The target is the molybdopterin synthase sulfur carrier subunit from Alphaproteobacteria.

Target sequence: MIIKYFSWVKDIVGKSEETISISPDIDTPEKLIDFLITKNEQYKKAFSKRATIKVAQNKIYISKSTKIKNDDEIAFFPPVTGG

Starting nanobody sequence: EVQLLESGGGEVQPGGSLRLSCAASGFALSKGFNSWYRQAPGKQREWVSTITTGGGTYYAESVKGRFTISRDNAKNTLYLQMSSLRAEDTAVYYCATYRFISIDDDDEVYAYWGQGTLVTVKP

This is the structural model for those sequences.
Amino acid sequence: MIIKYFSWVKDIVGKSEETISISPDIDTPEKLIDFLITKNEQYKKAFSKRATIKVAQNKIYISKSTKIKNDDEIAFFPPVTGG
Amino acid sequence: EVQLLESGGGEVQPGGSLRLSCAASGFALSKGFNSWYRQAPGKQREWVSTITTGGGTYYAESVKGRFTISRDNAKNTLYLQMSSLRAEDTAVYYCATYRFISIDDDDEVYAYWGQGTLVTVKP
Repeated sequence: MIIKYFSWVKDIVGKSEETISISPDIDTPEKLIDFLITKNEQYKKAFSKRATIKVAQNKIYISKSTKIKNDDEIAFFPPVTGG
Repeated sequence: EVQLLESGGGEVQPGGSLRLSCAASGFALSKGFNSWYRQAPGKQREWVSTITTGGGTYYAESVKGRFTISRDNAKNTLYLQMSSLRAEDTAVYYCATYRFISIDDDDEVYAYWGQGTLVTVKP
């Protein structure tokens, strides 16, 4: 799985992308965020208010309960601003 | 009350093996994500490995192929099997468990930590 981070999410996490292999039990963005939080304090800080973060699966906006899989590209970014 | 107690640390020669244990009470480890961390003297604590509620395992690049995380749900105990140990693996090793409670507007993350167990790999 390729994970991309944008804007202030990228700044807090400290990287623009990473590749991880996930097992089938991490099958939603919510569970993926839970795992990332265990990695270090930067992920915990970035995702502590996960309601403010939007998710895309293969460049399509999804909910945090949508099923995802290991060959997906997942992007985390702040809400789109109209300007 | 959630309590975690690490054991199994000690001195070992390079190339040797150790198995760390983390006995938990007050919380079923299978209901959370469980992790090992380590902290060498003068360094920041670093992530070593995580096992998920579903049993998926993840490793830091520095330990891949040498360390194995596992969980015995019947004994409510987390393990770290370490092999091919090197001097740079010398650290205090901590286990942690994470309880995630998602509420629409608020995320509750409860992290519980053990006291640590020292692993020393002789030069």

Every structure and binding effect described here is computed, and none is measured.

Q: Binder S102, in CDR3, hydrogen-bonds to target E30. Is S102A predicted to be harmful or helpful?

A: Neither, apparently. Alanine makes no lasting contact, which suggests that the hydrogen bond contributes little. The starting design remains the reference, the best so far, on which each candidate is built.

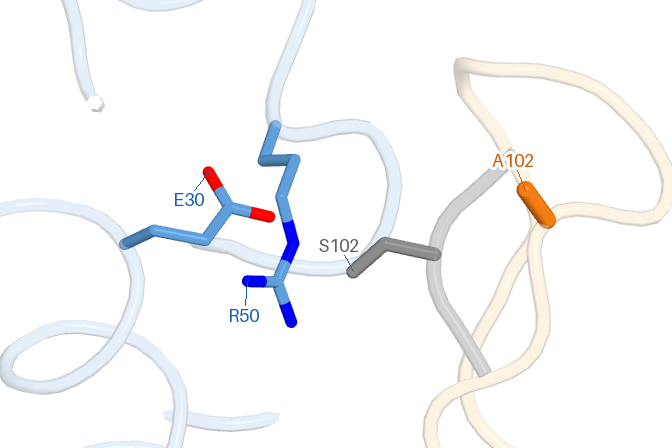
Binder S102A beside target E30 and R50, with the old side chain gray, the new one orange and target residues blue. Each close-up shows one of several predicted models, with close polar atoms joined by dashes; the text follows the consensus of the predictions, so the two can differ.

Q: Binder F33, in CDR1, rests against target D34, F35 and T38. What is the expected binding consequence of F33Y?

A: Enhanced binding is expected, and this candidate becomes the reference. Tyrosine keeps that packing and hydrogen-bonds to the backbone of target K31, so its added hydroxyl probably explains the gain.

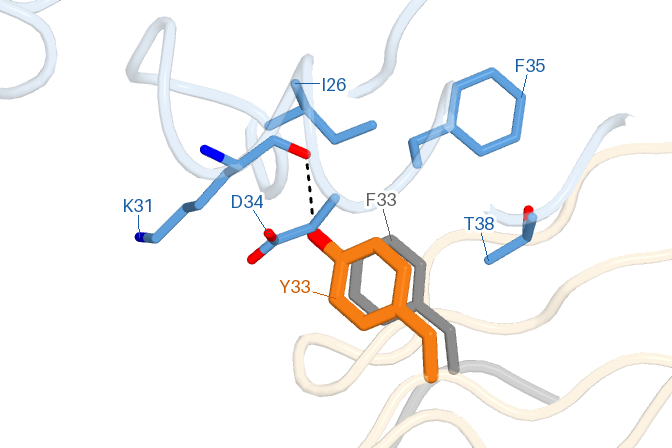
Binder F33Y beside target K31, D34, F35 and T38.

Q: Binder Y33 now touches target K31, D34, F35 and T38. What is Y33N likely to do to predicted binding?

A: Likely diminish it greatly. No reliable bound arrangement emerges. Asparagine can donate a hydrogen bond, but presumably lacks the reach and packing surface of the ring.

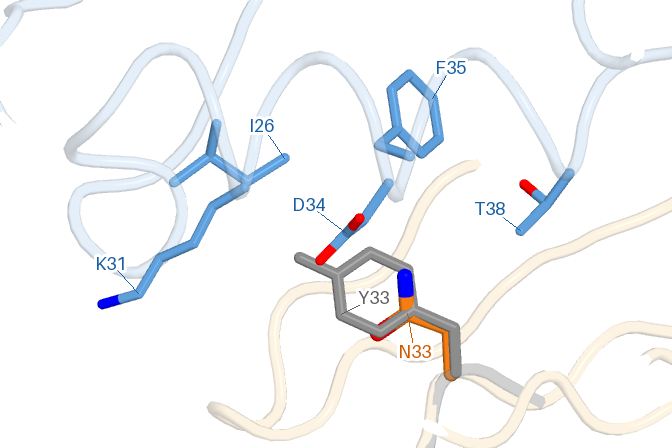
Binder Y33N, overlaid on the reference pose, beside target K31, D34, F35 and T38.

Q: Binder F100, in CDR3, lies against target D34 and I37. Is F100D predicted to strengthen or weaken binding?

A: Predicted to weaken it. Aspartate finds no stable partner, the binder shifts, and binder D107 loses its salt bridge to target R50. The likely trouble is lost packing combined with a negative charge near target D34.

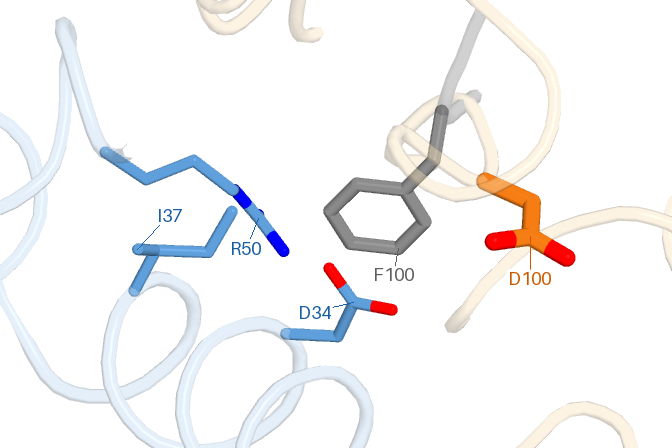
Binder F100D beside target D34, I37 and R50.

Q: Binder G56, in CDR2, only grazes target S23 and D25. Does G56N compromise recognition of the target?

A: Yes, predicted recognition is severely compromised, and the binder cannot be placed with confidence. Such faint contacts do not explain this, though the loop may need glycine's small size or unusual backbone freedom.

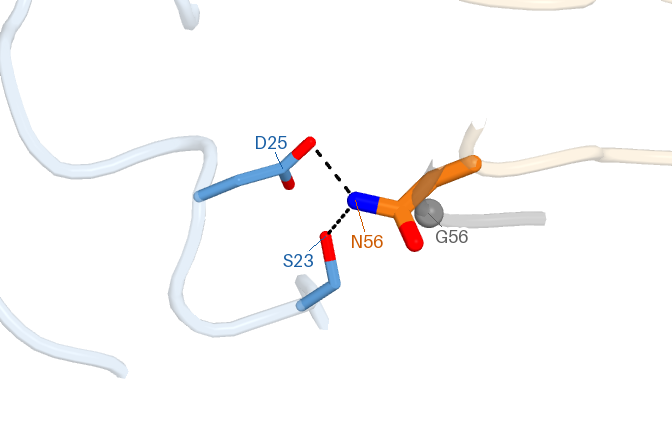
Binder G56N beside target S23 and D25.

Q: Binder Y98, in CDR3, leans on target T38. Is Y98T predicted to be harmful or helpful?

A: Very harmful, apparently. No convincing complex emerges. Short, branched threonine probably cannot fill the space that the ring occupies against the target helix.

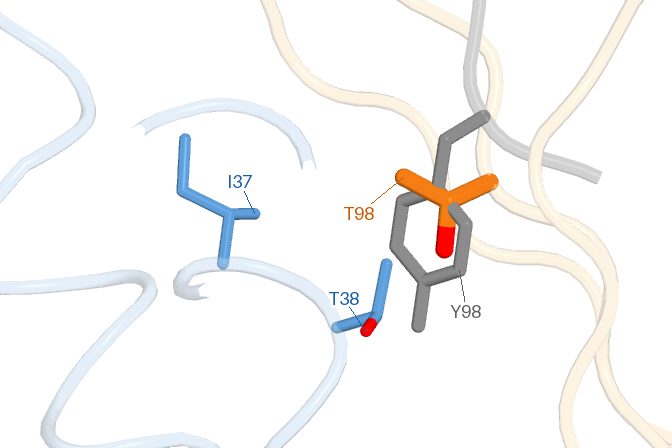
Binder Y98T beside target I37 and T38.

Q: Consider binder G56 again, brushing target S23 and D25. How would you summarise the binding consequence of G56S?

A: Sharply reduced binding is predicted, with the bound position left uncertain. Even a small side chain fares badly, which supports a need for glycine itself.

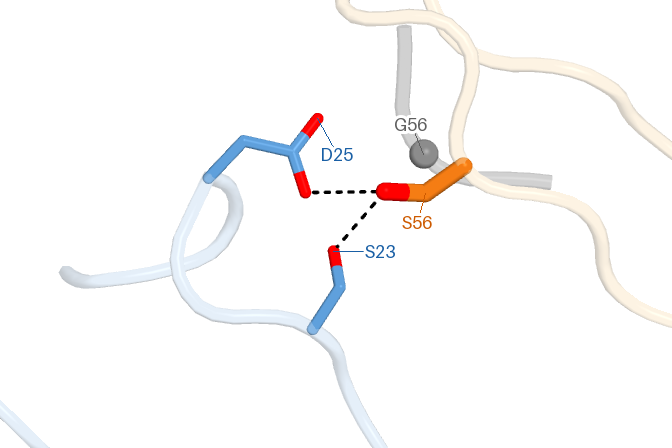
Binder G56S beside target S23 and D25.

Q: In the current reference, binder S102 has no consistent target partner. What is S102K likely to do to predicted binding?

A: Likely enhance it, and this candidate becomes the reference. Lysine lies along target E30 and forms salt bridges with target E30 and D34. Attraction to this acidic pair seems to outweigh repulsion from nearby target R50.

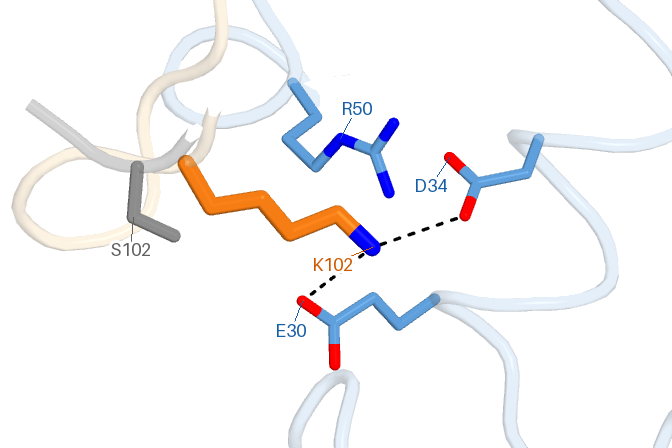
Binder S102K beside target E30, D34 and R50.

Q: Binder Y33 covers target D34, F35 and T38 while bonding to the backbone of target K31. Is Y33T predicted to strengthen or weaken binding?

A: Predicted to weaken it greatly, leaving no trustworthy pose. Threonine has a hydroxyl too, but probably cannot carry it far enough or replace the ring's packing.

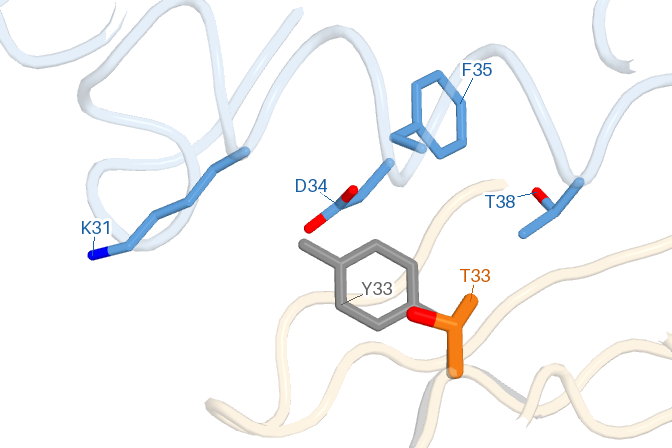
Binder Y33T, overlaid on the reference pose, beside target K31, D34, F35 and T38.

Q: Take the same binder tyrosine, touching target K31, D34, F35 and T38. Does Y33W compromise recognition?

A: Yes, modelled recognition suffers badly, and no dependable complex emerges. An aromatic ring alone seems insufficient: tryptophan may be too bulky, and it lacks the hydroxyl.

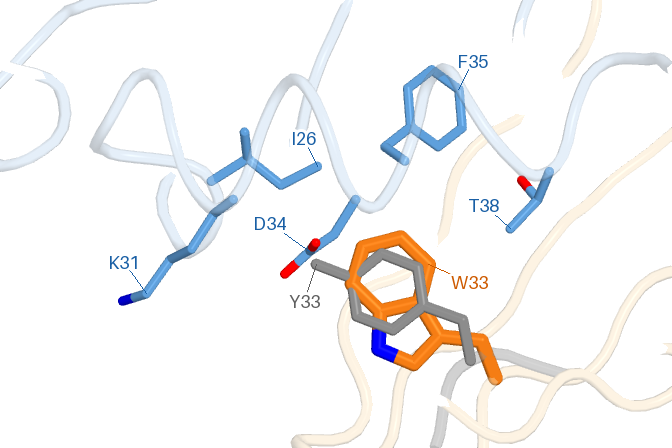
Binder Y33W beside target K31, D34, F35 and T38.

Q: Binder Y98 still sits against target T38. Is Y98N predicted to be harmful or helpful?

A: Very harmful, apparently, and the binder's placement becomes uncertain. Asparagine, like threonine, is small and polar, so both results suggest that this position needs tyrosine's bulk or ring.

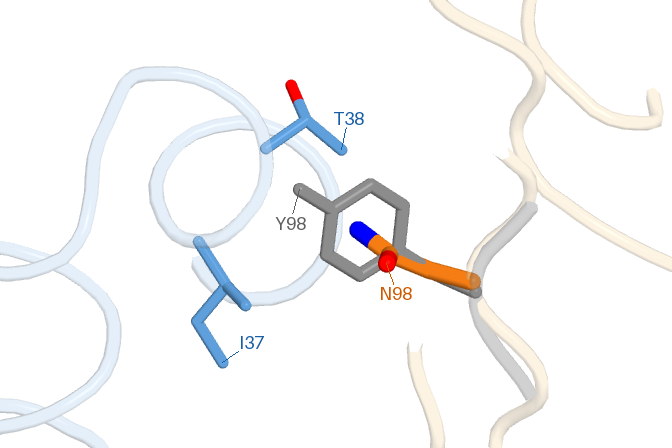
Binder Y98N beside target I37 and T38.

Q: Binder V109, in CDR3, touches target I37 and K44. What is the expected binding consequence of V109I?

A: Essentially unaltered binding is expected, so the reference stays. Isoleucine keeps the contact with target I37, though not with K44. One branched hydrophobic side chain seems to serve as well as the other.

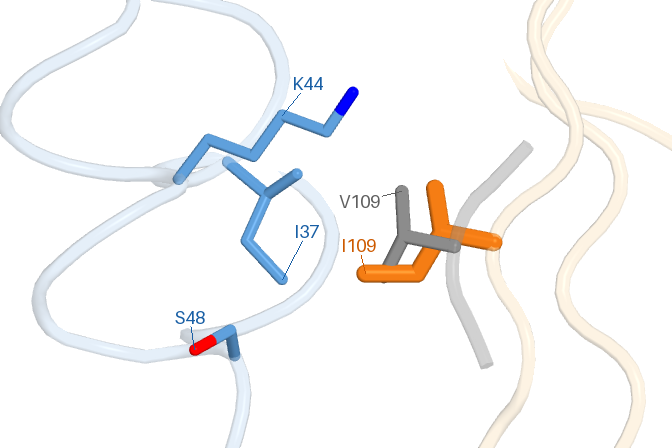
Binder V109I beside target I37, K44 and S48.

Q: Binder T52, in CDR2, hydrogen-bonds to target D25. What is T52I likely to do to predicted binding?

A: Likely diminish it greatly. Isoleucine packs against target D25 and I26, and the backbone of binder G56 gains a hydrogen bond to that aspartate. However, the bonds it received from binder T52 and Y58 are gone. Crowding a carboxylate with hydrocarbon while removing its hydroxyl partners is probably costly.

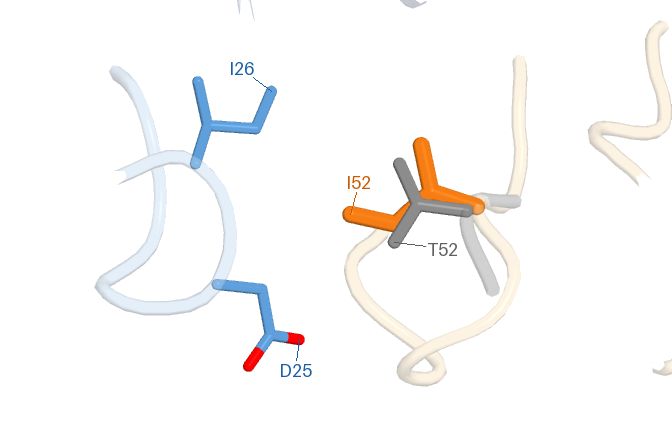
Binder T52I beside target D25 and I26.

Q: Binder Y33 spans target K31, D34, F35 and T38. Is Y33H predicted to strengthen or weaken binding?

A: Predicted to weaken it greatly. Histidine still meets target D34 and T38, but loses the packing against target F35 and the bond to target K31. Its smaller ring appears to do only part of tyrosine's job.

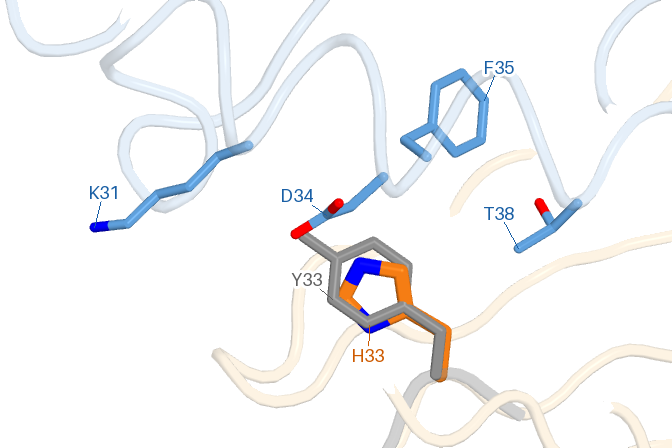
Binder Y33H beside target K31, D34, F35 and T38.

Q: Binder D107, in CDR3, packs against target R50 and forms a salt bridge with it, while lying near the like charge of target D34. Does D107T compromise recognition?

A: No, predicted recognition improves greatly, and this candidate becomes the reference. Threonine stays against target R50 and hydrogen-bonds to target E30, which loses its salt bridge with binder K102. Binder D106 now rests on target K49 and hydrogen-bonds to the backbone of target R50 and A51. Removing a negative charge near an acidic patch may let the loop settle into contacts worth more than the lost salt bridges.

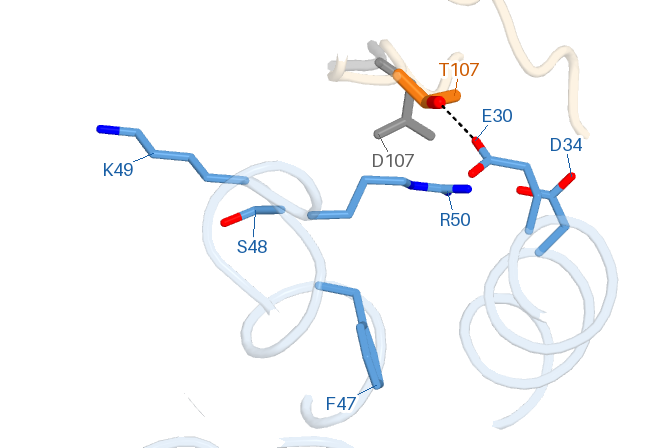
Binder D107T beside target E30, D34, K49 and R50.

Q: Binder S35, in CDR1, makes only glancing contact with target T38. Is S35H predicted to be harmful or helpful?

A: Very harmful, apparently, with no well-defined bound position. Several binder side chains already surround target T38, so there may be no room for histidine.

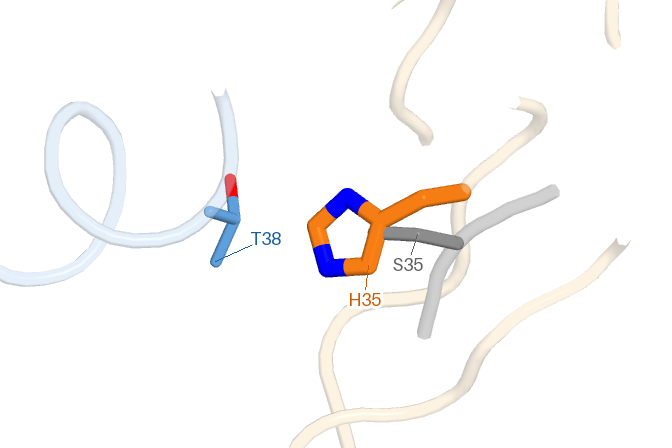
Binder S35H beside target T38.

Q: Binder Y58, in CDR2, nestles against target I22, D25, I26 and F35. It hydrogen-bonds to target D25 and to the side chain and backbone of target S23. How would you summarise the binding consequence of Y58R?

A: Sharply reduced binding is predicted, and no credible pose emerges. Arginine might pair with an aspartate, but a flexible, charged chain is probably a poor substitute for a ring in this partly hydrophobic patch.

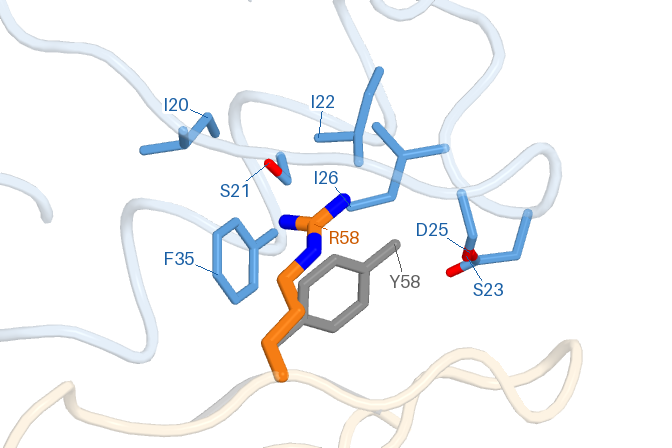
Binder Y58R, overlaid on the reference pose, beside target I22, S23, D25, I26 and F35.

Q: In this reference, binder V109 contacts target I37. What is V109W likely to do to predicted binding?

A: Likely nothing, so the reference stays. Tryptophan touches target I37 and K44, and binder Y98 gains packing and a hydrogen bond with that lysine. The contacts do not explain why no gain follows.

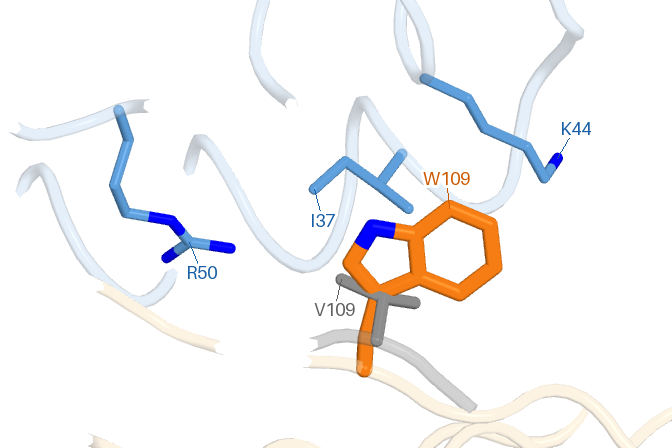
Binder V109W beside target I37, K44 and R50.

The best design overall carries the replacements F33Y, S102K and D107T. It is predicted to bind far better than the start, with a confidently modelled interface.

Final sequence: EVQLLESGGGEVQPGGSLRLSCAASGFALSKGYNSWYRQAPGKQREWVSTITTGGGTYYAESVKGRFTISRDNAKNTLYLQMSSLRAEDTAVYYCATYRFIKIDDDTEVYAYWGQGTLVTVKP

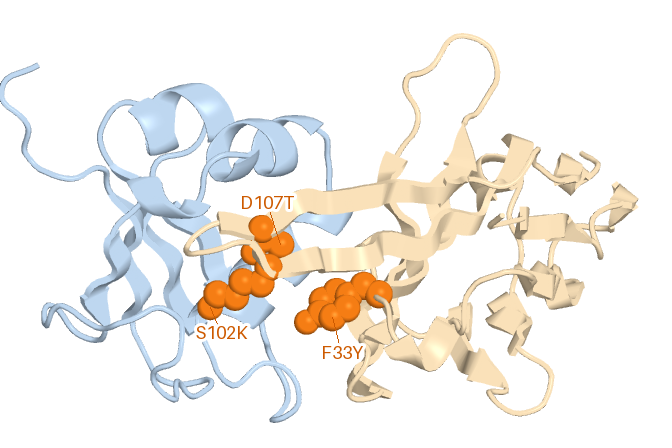
The whole final complex, with the target pale blue, the binder pale orange and side chains that differ from the start as orange spheres.

What, then, does this target want? The predictions favor aromatic side chains against its helix around D34, F35, I37 and T38, supplied by binder Y33, Y98 and F100. At binder position 33, tyrosine outperforms every alternative tried, probably because it combines packing with a backbone hydrogen bond. Binder Y37, W47 and T50 also contact this helix, though no candidate tests them. Along the target loop from I22 to I26, the predictions favor the hydroxyl of binder T52 and the ring and hydroxyl of binder Y58.

Near target E30, D34 and R50, they favor neutral threonine at binder position 107, with binder D106 bonding to the target backbone. Lysine at binder position 102 helps when introduced, but it is not among the final steady contacts, so its remaining value is uncertain. Binder position 109 accepts larger hydrophobic residues without benefit.

The predictions argue against adding a side chain at binder G56, putting bulk at binder S35, trading the interface rings for small or charged residues, removing the hydroxyl partners of target D25, or placing negative charge near target D34.